# Substitutions in a minibinder against elongation factor P

The target was a Sphingomonadales protein annotated as elongation factor P, possibly a single domain of it. Its site comprised strand surfaces and adjoining loops.

Target sequence: MPILVAAVCLAAPAPALSQSGAPLTTLPVGRYQCSLPGDAGGAAWVPIEELRFSIKNASRYLSPQGDGTYLMRGKELVFTRGPLKDQRFQRMGTSILRKIGVDGSLSRLRCVRTGPLQ

Starting 80-residue minibinder: QSLREEMGVMILNFLKNAKGKSKESRKQLRKEYRKDLTKEERKYLRKNGKELYREYRPEFEAVMGEEGEELEEDVFELMQ

Computed backbone of the complex, before any changes:
């Protein structure tokens, strides 16, 4: 029964994503809205209003709960300060992000760019 | 570590906005970007800007294209 401690500890460290070699880039400036897939009989996507954010100039973002900073390497977005700190997303195309779960897998949550800054 | 990468993203974002703009517009853009920088960020850029530029030069050059000399000058002015 006590084997669990070692296995849990190995699963707990966030993998130091040694992808520091991936090229630095930016996320397109604009407003982003996030959603989950809907039920089979309902809408295809269900908005998650609390997760919306805007990507601003100079590695900044704004959300309903405040502002912060992000960085972007290759296809991975990481929020580094502010209310969304430590959330990670994988860029799937020009305007589409999928949330990366704590286990490193892609979540069904997606965020899409919906327009320019207001 | 995080500050270095955040400043690299800031410079990339500046370059994407500055490319194709007049000298006067790029000067105004530099002022706007500098106004948003914190004291810590300004100090970091003054102390580490040359190394930062060298580390991310491939990314910066990909954005600058044929405007490289003018935009590089703008970046070093921004980091002052």
């Amino acid at each position: 029964m006590p084997i669990l401690v070692a296995a849990v500890c190995l699963a707990a460290p966030a993998p130091a994503l040694s992808q520091s070699g991936a090229p630095l880039t930016t996320l397109p400036v604009g407003r982003y809205q996030c959603s989950l897939p809907g039920d089979a009989g309902g809408a295809a996507w269900v908005p998650i209003e609390e997760l919306r954010f805007s990507i601003k100039n100079a590695s900044r973002y704004l959300s309903p709960q405040g502002d912060g900073t992000y960085l972007m390497r290759g296809k991975e977005l990481v929020f580094t300060r502010g209310p969304l700190k430590d959330q990670r997303f994988q860029r799937m195309g020009t305007s589409i992000l999928r949330k990366i779960g704590v286990d490193g897998s892609l979540s069904r949550l997606r965020c899409v760019r919906t327009g320019p800054l207001q | 570590q995080s500050l270095r990468e955040e400043m690299g993203v800031m410079i990339l974002n500046f370059l994407k906005n500055a490319k194709g703009k007049s000298k006067e517009s790029r000067k105004q853009l530099r002022k706007e970007y500098r106004k948003d920088l914190t004291k810590e960020e300004r100090k970091y850029l003054r102390k580490n800007g040359k190394e930062l530029y060298r580390e991310y030069r491939p990314e910066f050059e990909a954005v600058m294209g044929e405007e490289g000399e003018e935009l590089e000058e703008d970046v070093f002015e921004l980091m002052q």

Binder helix 1 lay across target loop residues L24–T26, A58 and S59, and strand residues including T69, L71, R73 and R81. Helices 2 and 3 added contacts. All structures and binding outcomes were computed, and none was measured.

## Step 1: K to Y at position 16, E to L at position 59

Binder K16 hydrogen-bonded to target T26, while E59 touched target P23 and L24, bonding to the latter's backbone. Carrying both substitutions, the binder was predicted to attach far less firmly. No reliable pose emerged, possibly reflecting lost hydrogen bonds.

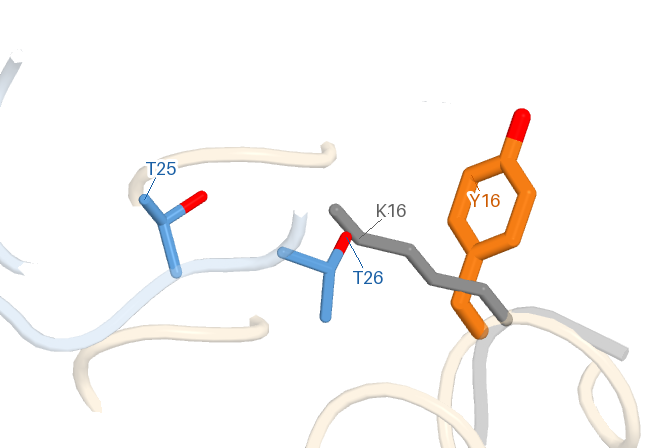
Binder K to Y at position 16, overlaid on the earlier pose near target T25 and T26 (old side chain gray, new orange, target blue). Here and below, any dashes link polar atoms that lie close in one sampled model; the text follows the consensus of the predictions, so the two can differ.

## Step 2: V to T at position 9

Binder V9 nestled among target L24, S59, Y70 and L71. The computed verdict was that binding worsened. Placement became uncertain, and a hydroxyl may have been costly in these largely nonpolar surroundings.

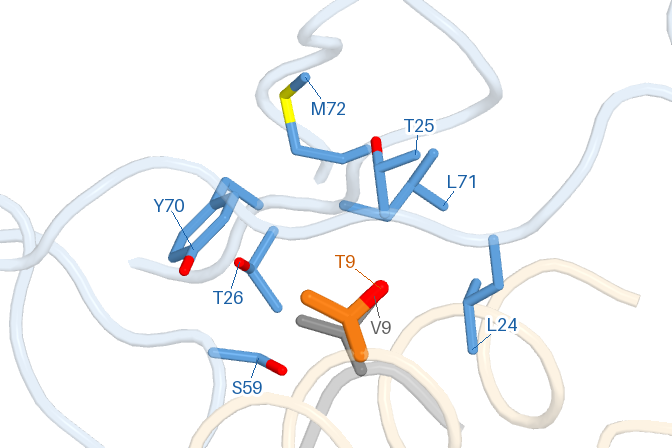
Binder V to T at position 9, near target L24, S59, Y70 and L71.

## Step 3: S to W at position 2, E to K at position 6

Binder S2 grazed target T80, while E6 hydrogen-bonded to target S59, T69 and T80 and formed a salt bridge with R81. After substitution, predicted affinity was far lower. No dependable complex resulted; repulsion between lysine and target R81, or tryptophan's bulk, could have contributed.

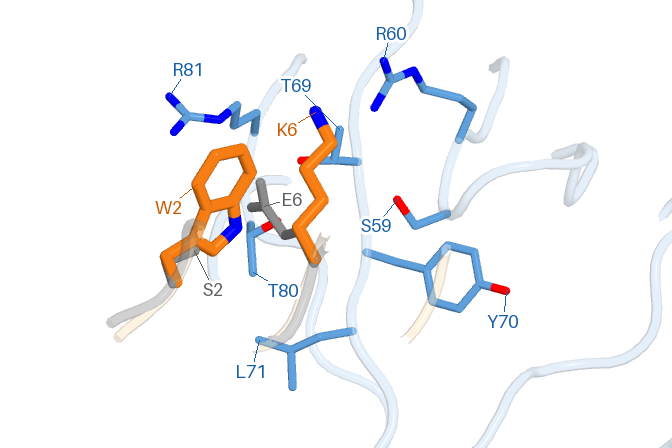
Binder S to W at position 2 and E to K at position 6, overlaid on the earlier pose near target T69, T80 and R81.

## Step 4: K to R at position 16, E to P at position 41

Binder K16 bonded to target T26, and binder E41 formed a salt bridge with target R60. The variant was expected to attach less firmly. Its pose was unresolved. Proline removed the bridging charge and may have distorted helix 3.

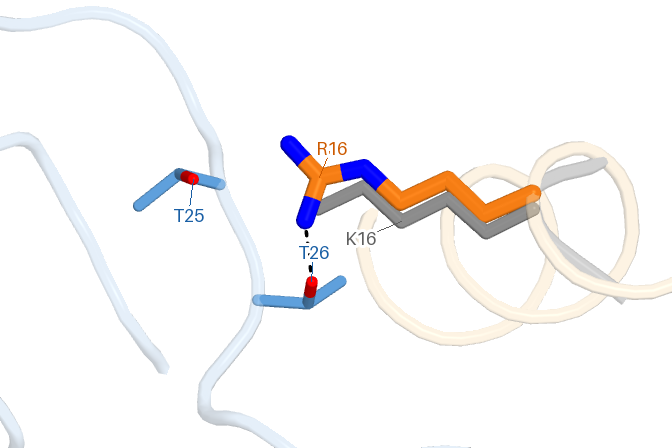
Binder K to R at position 16, near target T25 and T26.

## Step 5: L to I at position 12

Binder L12 rested against target L24, T25 and T26. Modelled binding improved, and this variant became the working design. I12 packed against target L24 and T26. No added contact explained the gain, although branching nearer the backbone may have fitted this loop better.

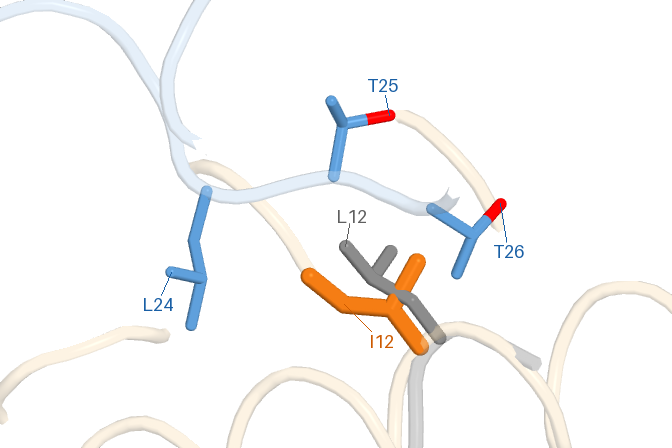
Binder L to I at position 12, near target L24–T26.

## Step 6: E to F at position 5, E to V at position 59

Binder E5 touched target L71 and formed a salt bridge with R73; binder E59 met target P23 and L24. Afterward, computed affinity was much lower. The binder could not be placed reliably, perhaps because nonpolar side chains could not replace either glutamate's polar interactions.

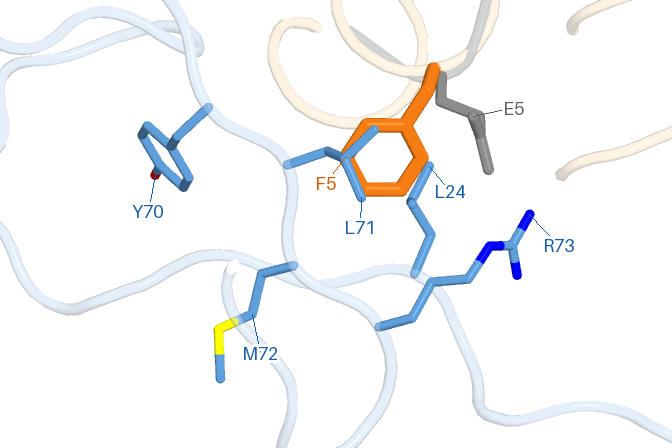
Binder E to F at position 5, overlaid on the earlier pose near target L71 and R73.

## Step 7: E to L at position 5, M to F at position 10

Binder E5 paired with target R73, and binder M10 leaned on target A58. With these substitutions, predicted attachment was much weaker. No clear pose emerged. Losing the salt bridge or crowding target A58 were both plausible causes.

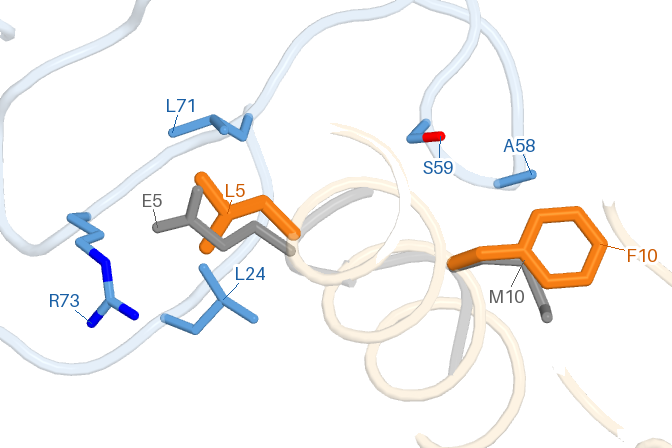
Binder E to L at position 5 and M to F at position 10, overlaid on the earlier pose near target A58, L71 and R73.

## Step 8: E to Q at position 5, L to P at position 37

Binder E5 engaged target L71 and R73, while binder loop residue L37 brushed target R60. Computed binding worsened sharply, leaving the geometry uncertain. Glutamine kept glutamate's size, suggesting that charge mattered, although proline could also have distorted the loop.

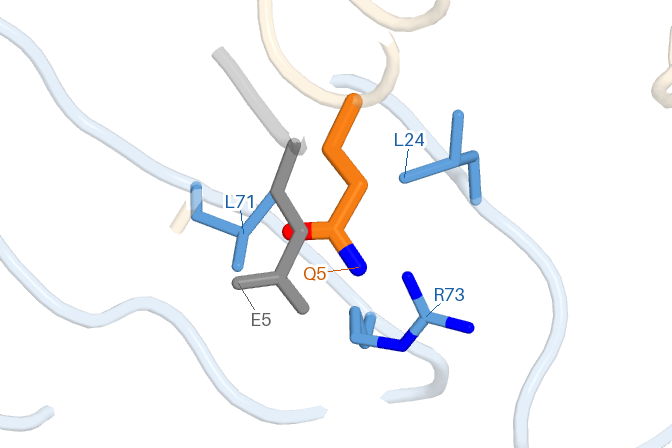
Binder E to Q at position 5, near target L24, L71 and R73.

## Step 9: V to T at position 9, N to S at position 13

Binder V9 contacted target L24, S59, Y70 and L71; binder N13 hydrogen-bonded to target N57 and the A58 backbone. After both substitutions, predicted affinity was far higher, and both were carried forward.

Binder T9 packed against target S59, and S13 kept the bond to target A58. Binder K16 gained a hydrogen bond to target T25, while E6 lost its backbone bond to target S59. Because threonine alone had been unfavorable, the smaller serine, or the earlier isoleucine, may have let the helix accommodate it. Serine was not tested separately.

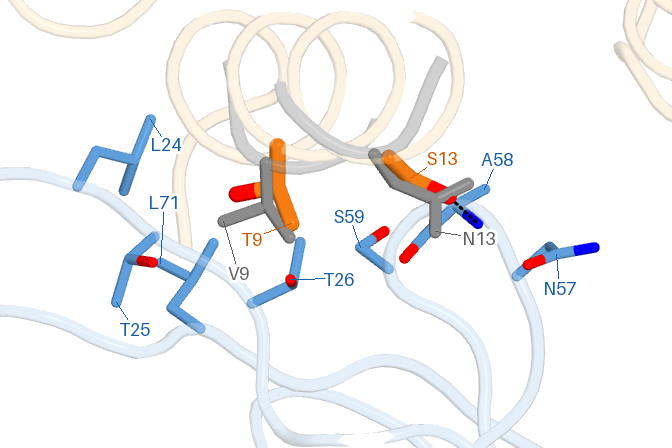
Binder V to T at position 9 and N to S at position 13, near target L24 and N57–S59.

## Step 10: S to I at position 2, G to A at position 8

Binder S2 had no consistent contact, and G8 skimmed target L24. Carrying this pair, the binder was predicted to attach more firmly and became the working design.

I2 packed against target T80, while binder A8 remained peripheral. Target L24 gained packing from binder E5 and lost it from E59. Added nonpolar contact, alanine's greater helix propensity, or both may have helped.

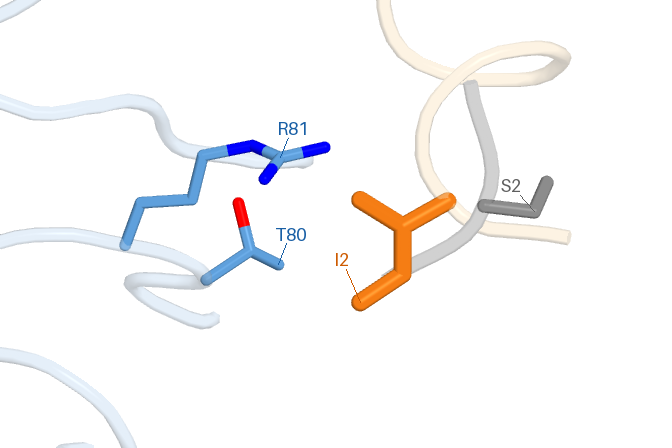
Binder S to I at position 2, near target T80 and R81.

## Step 11: E to A at position 5, I to T at position 12

Binder E5 contacted target L24, L71 and R73, and I12 by then covered target L24–T26. The computed verdict was much poorer binding. No trustworthy pose remained, plausibly because a salt bridge and nonpolar surface were removed together.

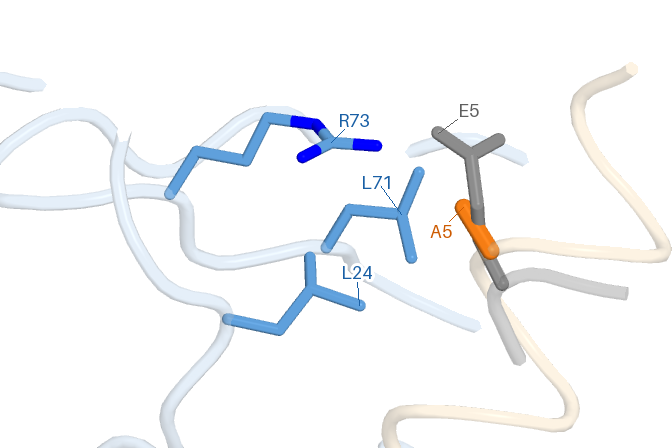
Binder E to A at position 5, near target L24, L71 and R73.

## Step 12: I to L at position 12, S to N at position 13

Binder I12 lay on target L24–T26, and S13 bonded to target A58. After these reversions, modelled affinity was far lower. The pose was indeterminate. At least one of the two earlier substitutions apparently mattered to the fit of helix 1.

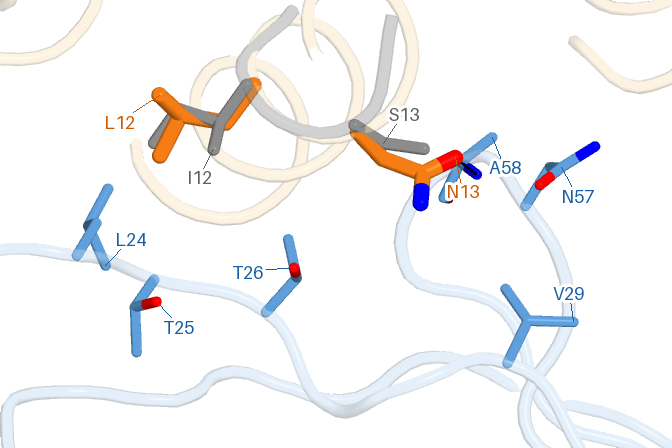
Binder I to L at position 12 and S to N at position 13, near target L24–T26, N57 and A58.

## Step 13: A to F at position 8

Binder A8 only brushed target L24. With phenylalanine, the binder was expected to hold far less firmly. F8 packed against target L24, but the pose shifted: binder I12 lost packing with target L24 and T25, as did binder E6 with target T69. Binder E41 gained a salt bridge to target R81. The ring probably displaced more useful contacts than it created.

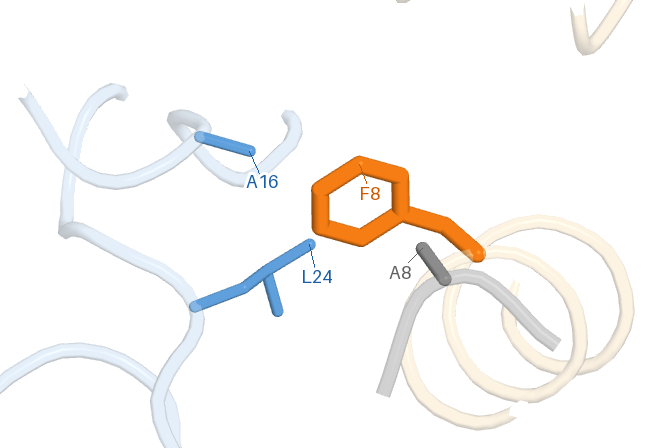
Binder A to F at position 8, near target A16 and L24.

## Step 14: I to L at position 2, I to V at position 12

Binder I2 touched target T80, and I12 covered target L24–T26. Predicted binding worsened. Binder L2 reached target L71, T80 and R81, but V12 scarcely met the target loop, and packing against target L24 passed from binder E5 to E59. Shortening residue 12 may have outweighed the added contacts.

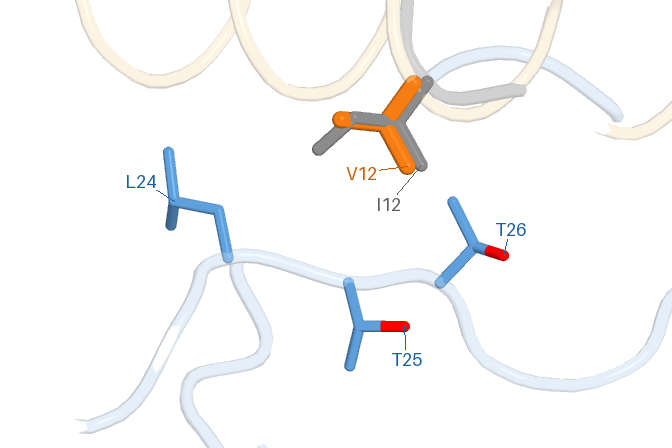
Binder I to V at position 12, near target L24–T26.

## Step 15: K to I at position 16, L to R at position 37

Binder K16 hydrogen-bonded to target T25 and T26, while L37 grazed target R60. Afterward, computed affinity was lower. Both new side chains made only glancing contact, and binder I12 lost its packing against target T25. The missing hydrogen bonds were a likely contributor.

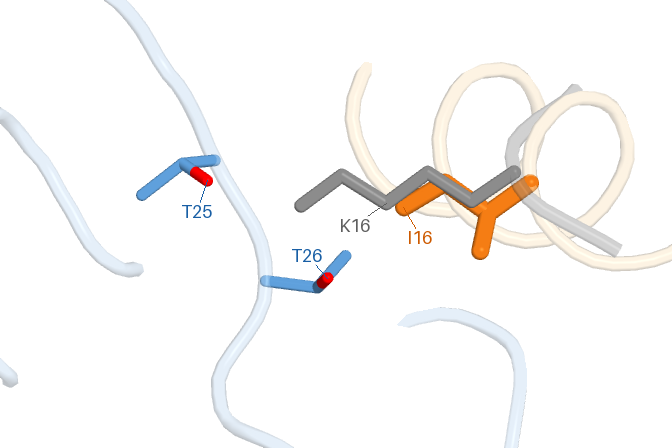
Binder K to I at position 16, near target T25 and T26.

## Step 16: Y to N at position 56

Binder Y56, on helix 3, rested against target L24. Carrying asparagine, the binder was predicted to attach far less firmly. N56 hardly reached that leucine, and binder I12 lost packing with target T25. The aromatic ring probably both covered the leucine and supported neighboring contacts.

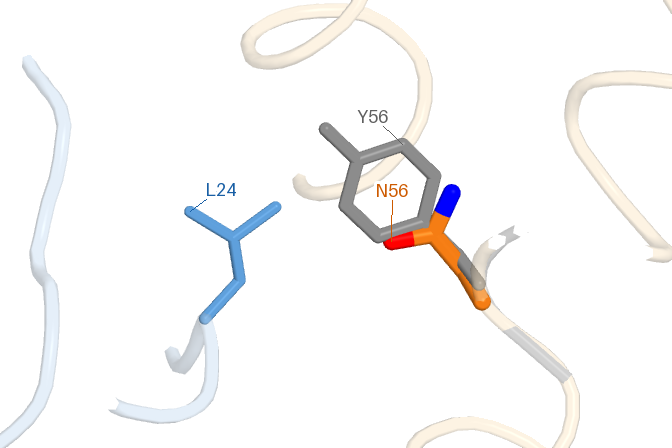
Binder Y to N at position 56, near target L24.

## Step 17: M to Q at position 10, E to R at position 59

Binder M10 touched target A58, and binder E59 touched target P23. Modelled binding worsened greatly. No convincing pose emerged, and the effects of added polarity and charge reversal could not be separated.

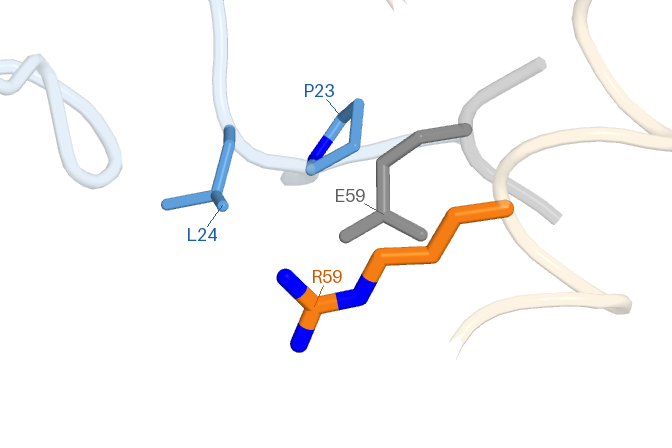
Binder E to R at position 59, near target P23 and L24.

## The final design and what the predictions favored

The best design came from step 10 and carried I2, A8, T9, I12 and S13. Its interface was confidently modelled, and its predicted binding was far better than at the start.

Final sequence: QILREEMATMIISFLKNAKGKSKESRKQLRKEYRKDLTKEERKYLRKNGKELYREYRPEFEAVMGEEGEELEEDVFELMQ

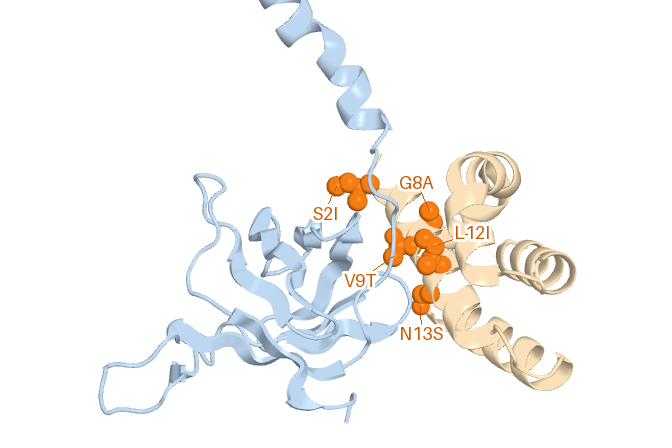
The final complex, with the target pale blue, the binder pale orange and side chains differing from the start as orange spheres.

The predictions favored a closely fitted helix 1. Against target L24–T26, they preferred isoleucine at binder position 12, a hydrogen-bonding lysine at 16 and a small residue at 8, supported by aromatic Y56 from helix 3. Near target A58 and S59, they favored small, polar T9 and S13 together in the binder, with M10 retained. Binder I2, beside target T80, was favored jointly with A8.

Acidic binder residues E5, E6 and E41 matched target R73, R81 and R60, respectively, while binder E59 met target P23. Every variant replacing one of these glutamates fared worse, although each also carried a second substitution. The predictions therefore argued against removing those charges, shortening residue 12, adding bulk at position 8 or giving up the ring at position 56.